# Side-chain swaps in a nanobody against an I36 peptidase inhibitor

The target is a peptidase inhibitor of family I36, from Actinomycetes.

Target sequence: MRHAFVAATTASMLVVVPLSTAGAAGASARVPCGSGQVCIYPQVGFRGTPYVRRASDGSVSLVKTPINDRTLSVINNGSTPRTARIYRSGHYSGSHTCIQAGTRIPDLRGYAVGQWGSSLKLNNDRCG

Starting nanobody, numbered sequentially along the chain: QVQLQESGGGLVAAGGSLRLSCAASGNTVPPEYMGWYRQAPGKERELVASILKRGYAGYADSVKGRFTISRDNAKNTVYLAMASLKPEDTAVYYCAAFVYSEDDYYYSNPDDDFYWGQGTQVTVSS

Backbone model:
């Protein structure tokens, strides 16, 4: 069983690297999506600081959060039947992408919500 | 390390059809996410279609209804059936996979990343 670790291996390049490496470390760091969590990332490939909720939390607005209109990748690390729906609108309705428990999508741009998520519905209503 | 090899590109007249294939090798389990991206001269690489191991597919708006992505997990291969081709579909098409280094509950392994093929040229003549 492997456990998550942050990309510490890039830090070993400090001998030649100038003091301005903070952007690279922050941009390349990957924040884990823990058991029972739904994590929406602002970059493809599960990168950047995610917006995190427990799969059991119920509906939540993404409006005025840093993830609004920046929903580029998503992990639903909840247990069946926990389901996440990310809607384009802030009103929990209409165009959306449904993410079942155990599903990881590294690039949401091909799905109905695209990067434009504005509300999140978390419940036990299965996709489809 | 997973390696991806595209095939099936070429020159086709507008309105025609092509089928791209991408074989993955070097992986022990089928990649969860596979997809097709394209890059036209002077433009950024853009998502065309993607598909999860369980068959959940997504498409860019510009190709919906014309392109179909599918995969054969036993053959470790993803396909892109392209119909009703237009000159604006002209691009280098890249196969992509997102590869997880193991069954990881936390999804934090730094080796988990996108892997890309070499690309195959599709040219649609008007």
């Amino acid at each position: 069983m492997r456990h998550a670790f942050v990309a510490a291996t890039t830090a070993s390049m400090l001998v030649v690297v100038p003091l301005s490496t903070a952007g690279a470390a922050g941009a390349s760091a990957r924040v884990p999506c823990g058991s029972g969590q739904v994590c929406i990332y602002p970059q493809v490939g599960f990168r950047g600081t995610p917006y995190v909720r427990r799969a059991s939390d119920g509906s939540v607005s993404l409006v005025k959060t840093p993830i609004n209109d920046r929903t580029l990748s998503v992990i639903n690390n909840g247990s069946t039947p926990r389901t996440a729906r990310i809607y384009r609108s802030g009103h929990y309705s209409g165009s959306h992408t449904c993410i079942q428990a155990g599903t990881r999508i590294p690039d949401l741009r091909g799905y109905a919500v695209g990067q434009w998520g504005s509300s999140l519905k978390l419940n036990n209503d299965r996709c489809g | 390390q997973v390696q991806l090899q595209e095939s099936g590109g070429g020159l086709v007249a507008a309105g025609g059809s092509l089928r791209l294939s991408c074989a993955a090798s070097g992986n022990t389990v089928p990649p969860e996410y596979m997809g097709w991206y394209r890059q036209a001269p002077g433009k950024e690489r853009e998502l065309v279609a993607s598909i999860l191991k369980r068959g959940y597919a997504g498409y860019a708006d510009s190709v919906k209804g014309r392109f179909t992505i599918s995969r054969d997990n036993a053959k470790n291969t993803v396909y892109l059936a392209m119909a009703s081709l237009k000159p604006e579909d002209t691009a280098v098409y890249y196969c992509a996979a997102f590869v997880y280094s193991e069954d990881d509950y936390y999804y934090s392994n730094p080796d988990d990343d996108f892997y890309w093929g070499q690309g195959t040229q599709v040219t649609v003549s008007s």

All structures and all effects of sequence changes were computed, not measured.

## Round 1: Phe114 to Trp

The binder's Phe114, in CDR3, packed against target Val44 and Pro106. With Trp there, computed binding went up, and the variant became the incumbent, the best design so far. Trp kept both partners, and its larger ring probably covered this nonpolar patch better. The pose also shifted, and framework Asp61 gained a salt bridge to target Arg88.

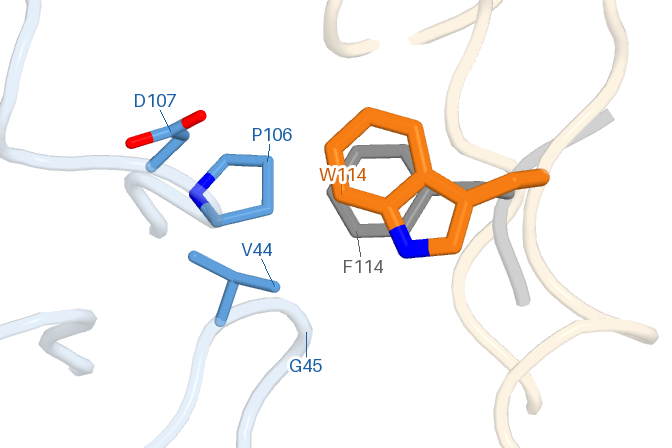
Phe114 to Trp near target Val44 and Pro106, with the old side chain gray, the new one orange and target residues blue. Throughout, dashed lines are the polar contacts of just the one model drawn; the discussion ignores those that don't recur across predictions.

## Round 2: Ser101 to Asp, Trp114 to Asn

In CDR3, Ser101 grazed target Arg30, while Trp114 lay against target Val44 and Pro106. Predicted affinity was far lower, so the incumbent stayed. Neither new residue held a steady contact, and the pose moved. Trading a broad ring for a small polar amide is the likelier cause, although Asp101 may have contributed.

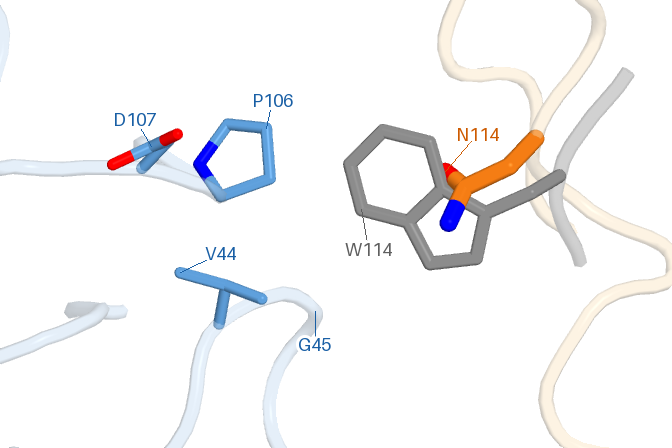
Trp114 to Asn, with target Val44 and Pro106.

## Round 3: Tyr33 to Phe, Tyr59 to Ser, Tyr100 to Glu

Tyr33 in CDR1 touched target Pro106, Tyr59 in CDR2 made a backbone hydrogen bond with target Gly110, and Tyr100 in CDR3 contacted target Phe46, Ile75 and Arg104. The predicted effect was positive, and all three swaps were carried forward.

Phe33 packed on target Pro106 and Asp107, and Ser59 kept the backbone bond, which needs no ring. Glu100 still touched target Phe46 and formed salt bridges with Arg30 and Arg104, though binder Asp113 lost its own to Arg30. An acid between two arginines is an attractive explanation, but no swap was tested alone.

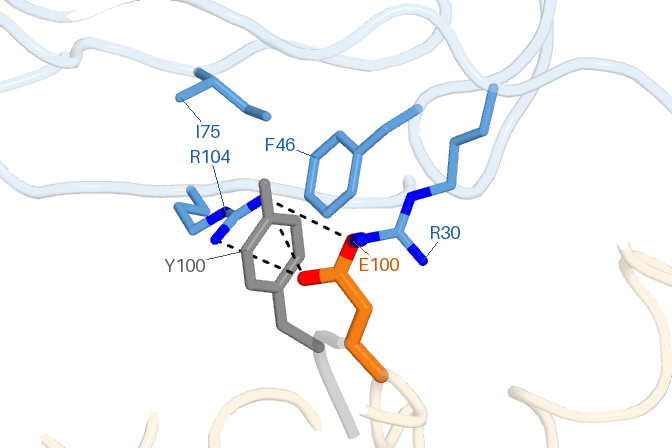
Tyr100 to Glu, with target Arg30, Phe46, Ile75 and Arg104.

## Round 4: Phe33 to Gln

The CDR1 ring of Phe33 rested on target Pro106 and Asp107. Gln was predicted to be harmful and was dropped. It kept both contacts and added a hydrogen bond to the Asp107 backbone, but binder Trp114 came off target Val44 and Pro106. The new bond apparently could not repay the lost nonpolar packing.

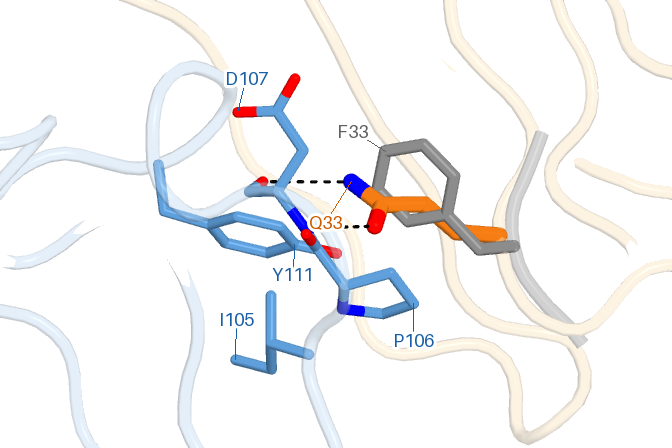
Phe33 to Gln, with target Pro106 and Asp107.

## Round 5: Tyr106 to Phe

The binder's Tyr106, in CDR3, shared a backbone hydrogen bond with target Arg30. Computed binding hardly changed, and Tyr stayed. Phe only brushed target Ser28 and Arg30, and binder Glu100 lost its bridge to Arg30. Neither that bridge nor the hydroxyl seemed essential.

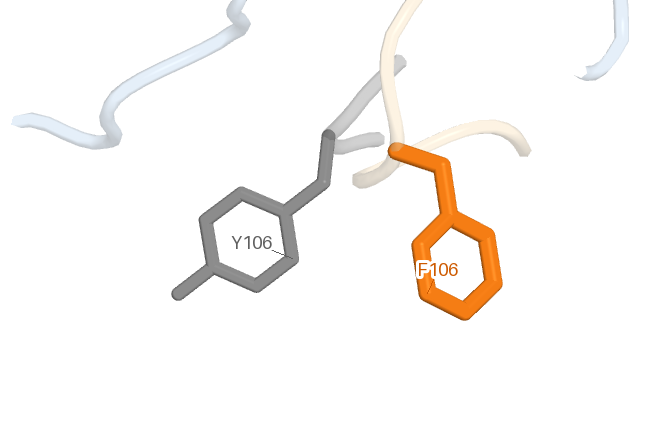
Tyr106 to Phe, with the old binder laid onto the new pose and no target residue close enough to draw.

## Round 6: Phe33 to Gln, Pro110 to Gly

Phe33 in CDR1 covered target Pro106 and Asp107, and Pro110 in CDR3 leaned on target Arg47. Predicted affinity was lower, and the pair was discarded. Gln again bonded to the Asp107 backbone, Gly had no lasting contact, and binder Tyr56 lost its contacts with target Cys98 and Ile105. Gly may have loosened the loop, but Gln33 alone had already been unfavorable.

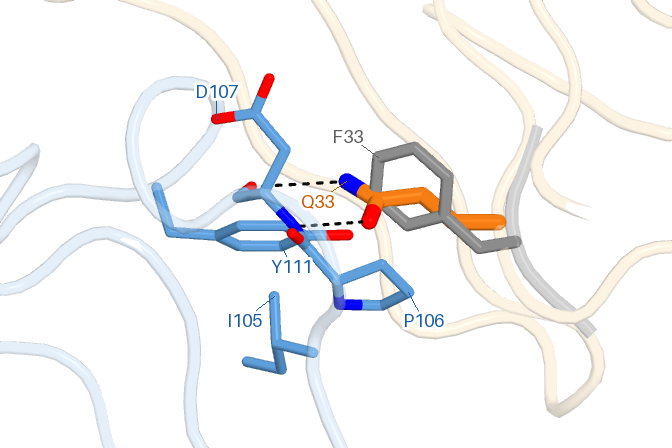
Phe33 to Gln, with target Ile105, Pro106, Asp107 and Tyr111.

## Round 7: Tyr56 to Lys, Glu100 to Tyr

Tyr56 in CDR2 packed on target Thr97, Ile105 and Tyr111, with hydrogen bonds to the Cys98 backbone and to Tyr111. Glu100 in CDR3 touched target Phe46 and bridged Arg30 and Arg104. Computed binding went down, leaving the incumbent in place. Lys kept only the Tyr111 contacts, while Tyr100 lay on Phe46 and Arg104 without salt bridges. Either the missing ring at 56 or the missing charge at 100 could explain the decline.

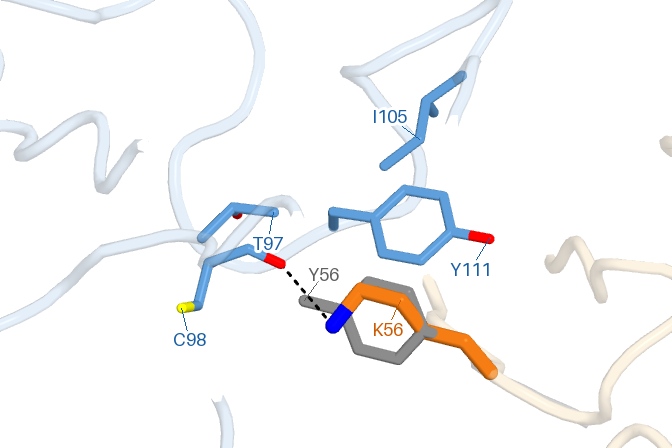
Tyr56 to Lys, with target Thr97, Cys98, Ile105 and Tyr111.

## Round 8: Ile51 to His, Tyr107 to Leu

Ile51 in CDR2 had marginal contact with target Tyr111, and Tyr107 in CDR3 packed on target Ser28 and Ala29. The predicted effect was negative, and neither swap was kept. His remained peripheral, while Leu retained both partners and added target Ala27. These contacts do not explain the decline.

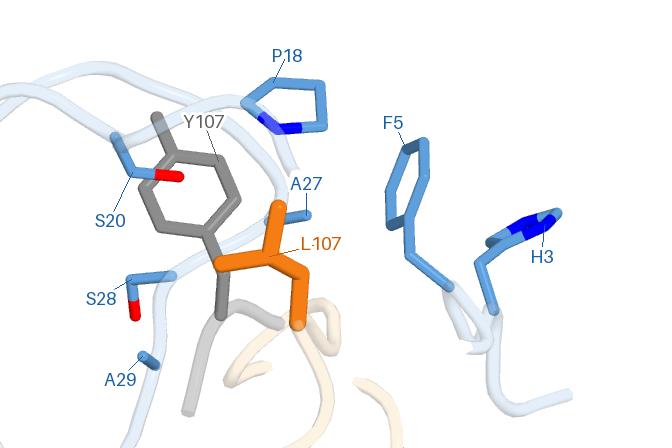
Tyr107 to Leu near target Ala27, Ser28 and Ala29, with the old binder laid onto the new pose.

## Round 9: Ser50 to Tyr, Tyr106 to His

Ser50 in CDR2 lightly touched target Asp107, Gly110 and Tyr111, and Tyr106 in CDR3 had its backbone bond to target Arg30. Computed binding fell steeply, and the variant was rejected. No reliable binding geometry emerged, so its contacts could not be read. A bulky Tyr might crowd position 50, but His106 could also be responsible.

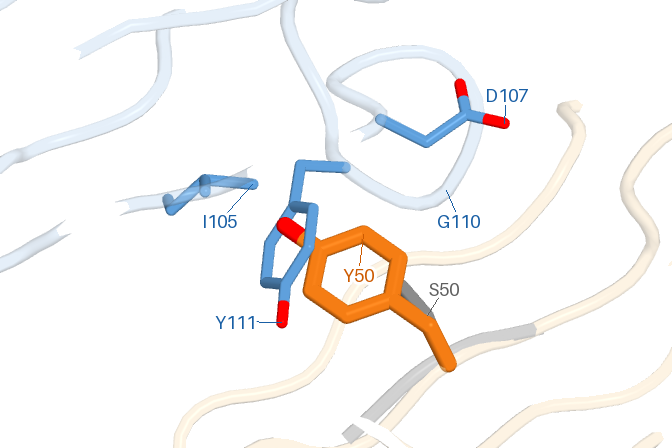
Ser50 to Tyr near target Asp107, Gly110 and Tyr111, with the variant laid onto the earlier design's pose.

## Round 10: Leu52 to Asp, Tyr106 to His

Leu52 in CDR2 skimmed target Thr103, Arg104, Ile105 and Tyr111, while Tyr106 in CDR3 was bonded to the backbone of target Arg30. The pair was predicted to be very harmful and was set aside. Asp found no stable partner, His only grazed target Ser28 and Ala29, and binder Trp114 lost target Val44. His106 was common to this round and the previous one, making it suspect, though it was never tried alone.

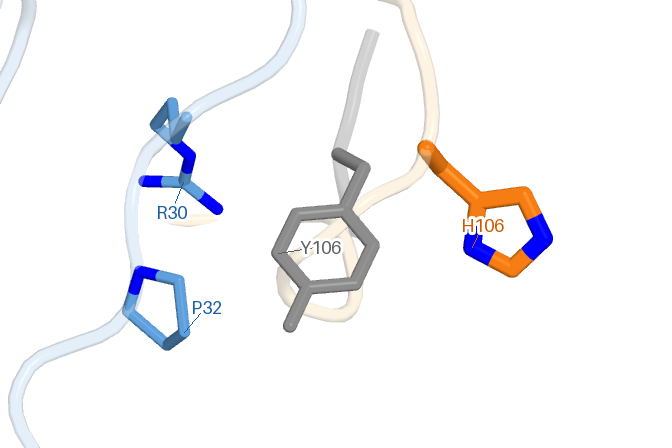
Tyr106 to His, with target Arg30 and Pro32.

## Round 11: Ser50 to Pro, Asn109 to Asp

Ser50 in CDR2 sat loosely by target Asp107, Gly110 and Tyr111, and Asn109 in CDR3 touched target Gly26. Predicted affinity was higher, and this variant became the incumbent. Pro packed against Gly110 and Tyr111, plausibly filling space that Ser had left open. Asp kept the Gly26 contact without forming a salt bridge. The contacts point toward Pro, but the two effects were not separated.

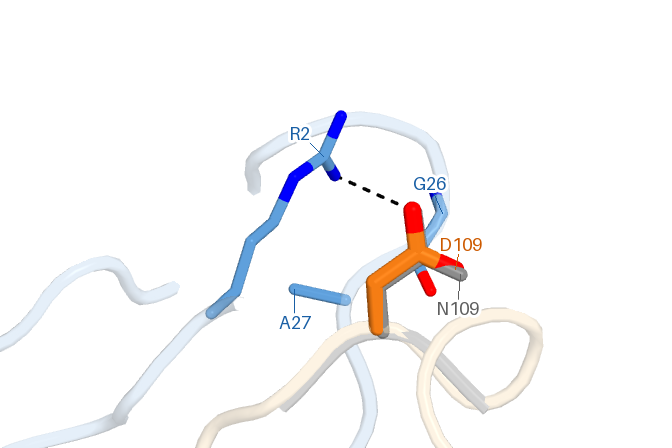
Asn109 to Asp near target Arg2, Gly26 and Ala27, with the old binder laid onto the new pose.

## Round 12: Asp103 to Ser

Asp103 in CDR3 lay against target His3. Ser was predicted to be harmless but brought no gain, so Asp remained. The shorter side chain made no steady contact, suggesting that touching His3 mattered little.

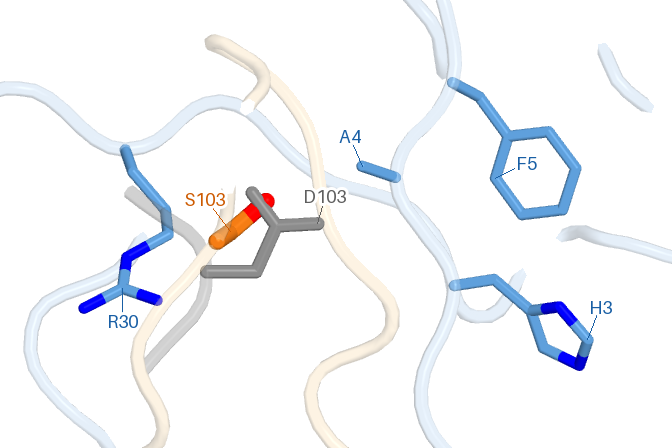
Asp103 to Ser, with target His3 and Arg30.

## Round 13: Arg54 to Lys, Pro110 to Ala

Arg54 in CDR2 hydrogen-bonded to target Thr103, and Pro110 in CDR3 packed on target Arg47. The predicted effect was neutral, and the incumbent stood. In a shifted pose, Lys lost the Thr103 bond, while Ala kept Arg47 and gained a backbone bond with target Gly26. The loss and gain may have cancelled, or both may have been minor.

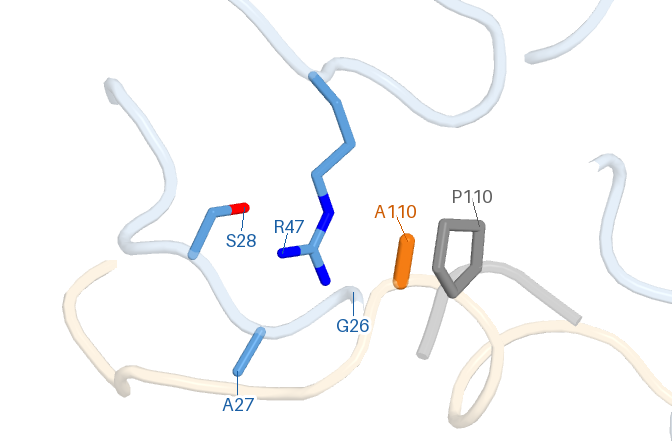
Pro110 to Ala, with target Gly26 and Arg47.

## Round 14: Tyr105 to Glu

Tyr105 in CDR3 only just reached target Arg30. Computed binding stayed level, and the swap was not adopted. Glu was equally peripheral and formed no salt bridge. An opposite charge nearby probably helps little unless it is positioned to pair.

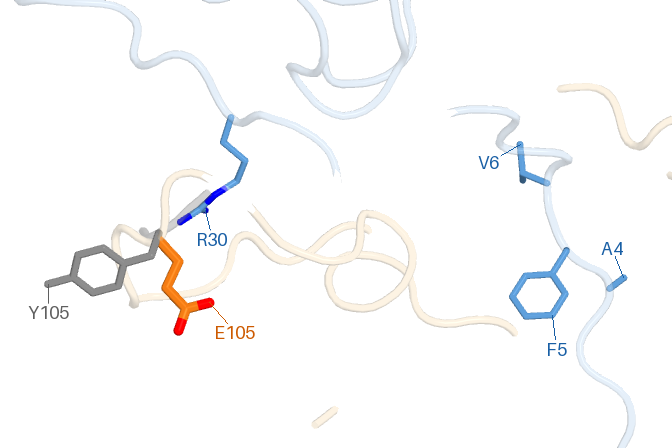
Tyr105 to Glu, with target Phe5 and Arg30.

## Round 15: Ser108 to Trp, Asp109 to Thr

In CDR3, Ser108 hydrogen-bonded with target Ser28 and Arg47, and Asp109 touched target Gly26. Predicted affinity was about the same, so the incumbent was retained. Trp packed on target Arg30 and Arg47, and Thr met target Ala4. A ring lying against arginines may have compensated for the lost hydrogen bonds.

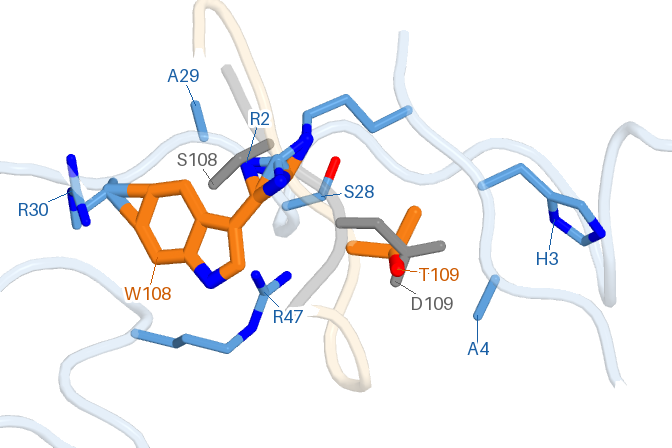
Ser108 to Trp and Asp109 to Thr near target Ala4, Arg30 and Arg47, with the old binder laid onto the new pose.

## Round 16: Phe33 to Leu, Pro50 to Ala, Asp109 to Tyr

Phe33 in CDR1 packed on target Pro106, Pro50 in CDR2 on target Gly110 and Tyr111, and Asp109 in CDR3 on target Gly26. Computed binding went down, and the swaps were dropped. Leu kept Pro106, but Ala made only faint contact with Tyr111. Tyr109 added target Ala27 and a backbone bond to Arg47, while binder Pro110 lost Arg47. Thinner packing at 33 and 50 is a plausible but unproven cause.

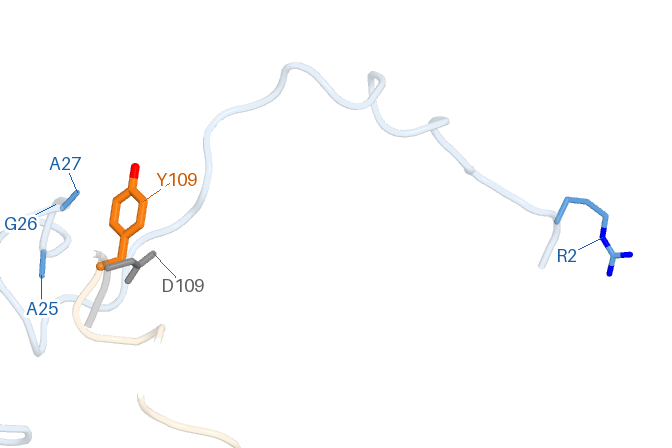
Asp109 to Tyr, with target Gly26 and Ala27.

## The resulting design

The best design came from round 11, carrying Phe33, Pro50, Ser59, Glu100, Asp109 and Trp114. Its predicted affinity was far higher than the starting nanobody's, and its interface was modelled with confidence.

Final sequence: QVQLQESGGGLVAAGGSLRLSCAASGNTVPPEFMGWYRQAPGKERELVAPILKRGYAGSADSVKGRFTISRDNAKNTVYLAMASLKPEDTAVYYCAAFVESEDDYYYSDPDDDWYWGQGTQVTVSS

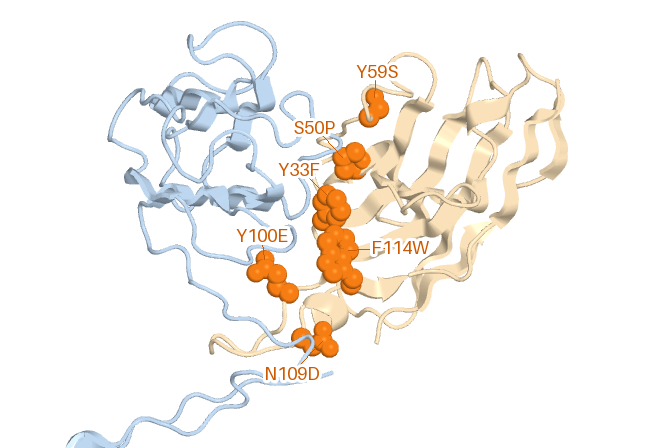
The whole final complex, with the target pale blue, the binder pale orange and side chains that differ from the start as orange spheres.

## What the predictions favor

The predictions favor aromatic cover of the target's nonpolar patch: binder Trp114 on Val44 and Pro106, Phe33 on Pro106, and the unchanged Phe98 on Gly45, Phe46 and Pro106. Of these, Trp114 and Phe33 had support from single swaps. Near target Tyr111, the favored design had Tyr at 56 and a compact Pro at 50, while position 59 contributed through its backbone.

Acids accompanied this core, with binder Glu100, Asp113 and Asp61 pairing with target Arg104, Arg47 and Arg88, respectively. Binder positions 103 and 105 tolerated change singly, as did 54, 108, 109 and 110 in certain pairs.

The predictions argue against polar amides at 33 and, less directly, at 114. Tyr50, Asp52, Lys56, His106 and the His51/Leu107 pair also warrant caution, although each was seen only in combination.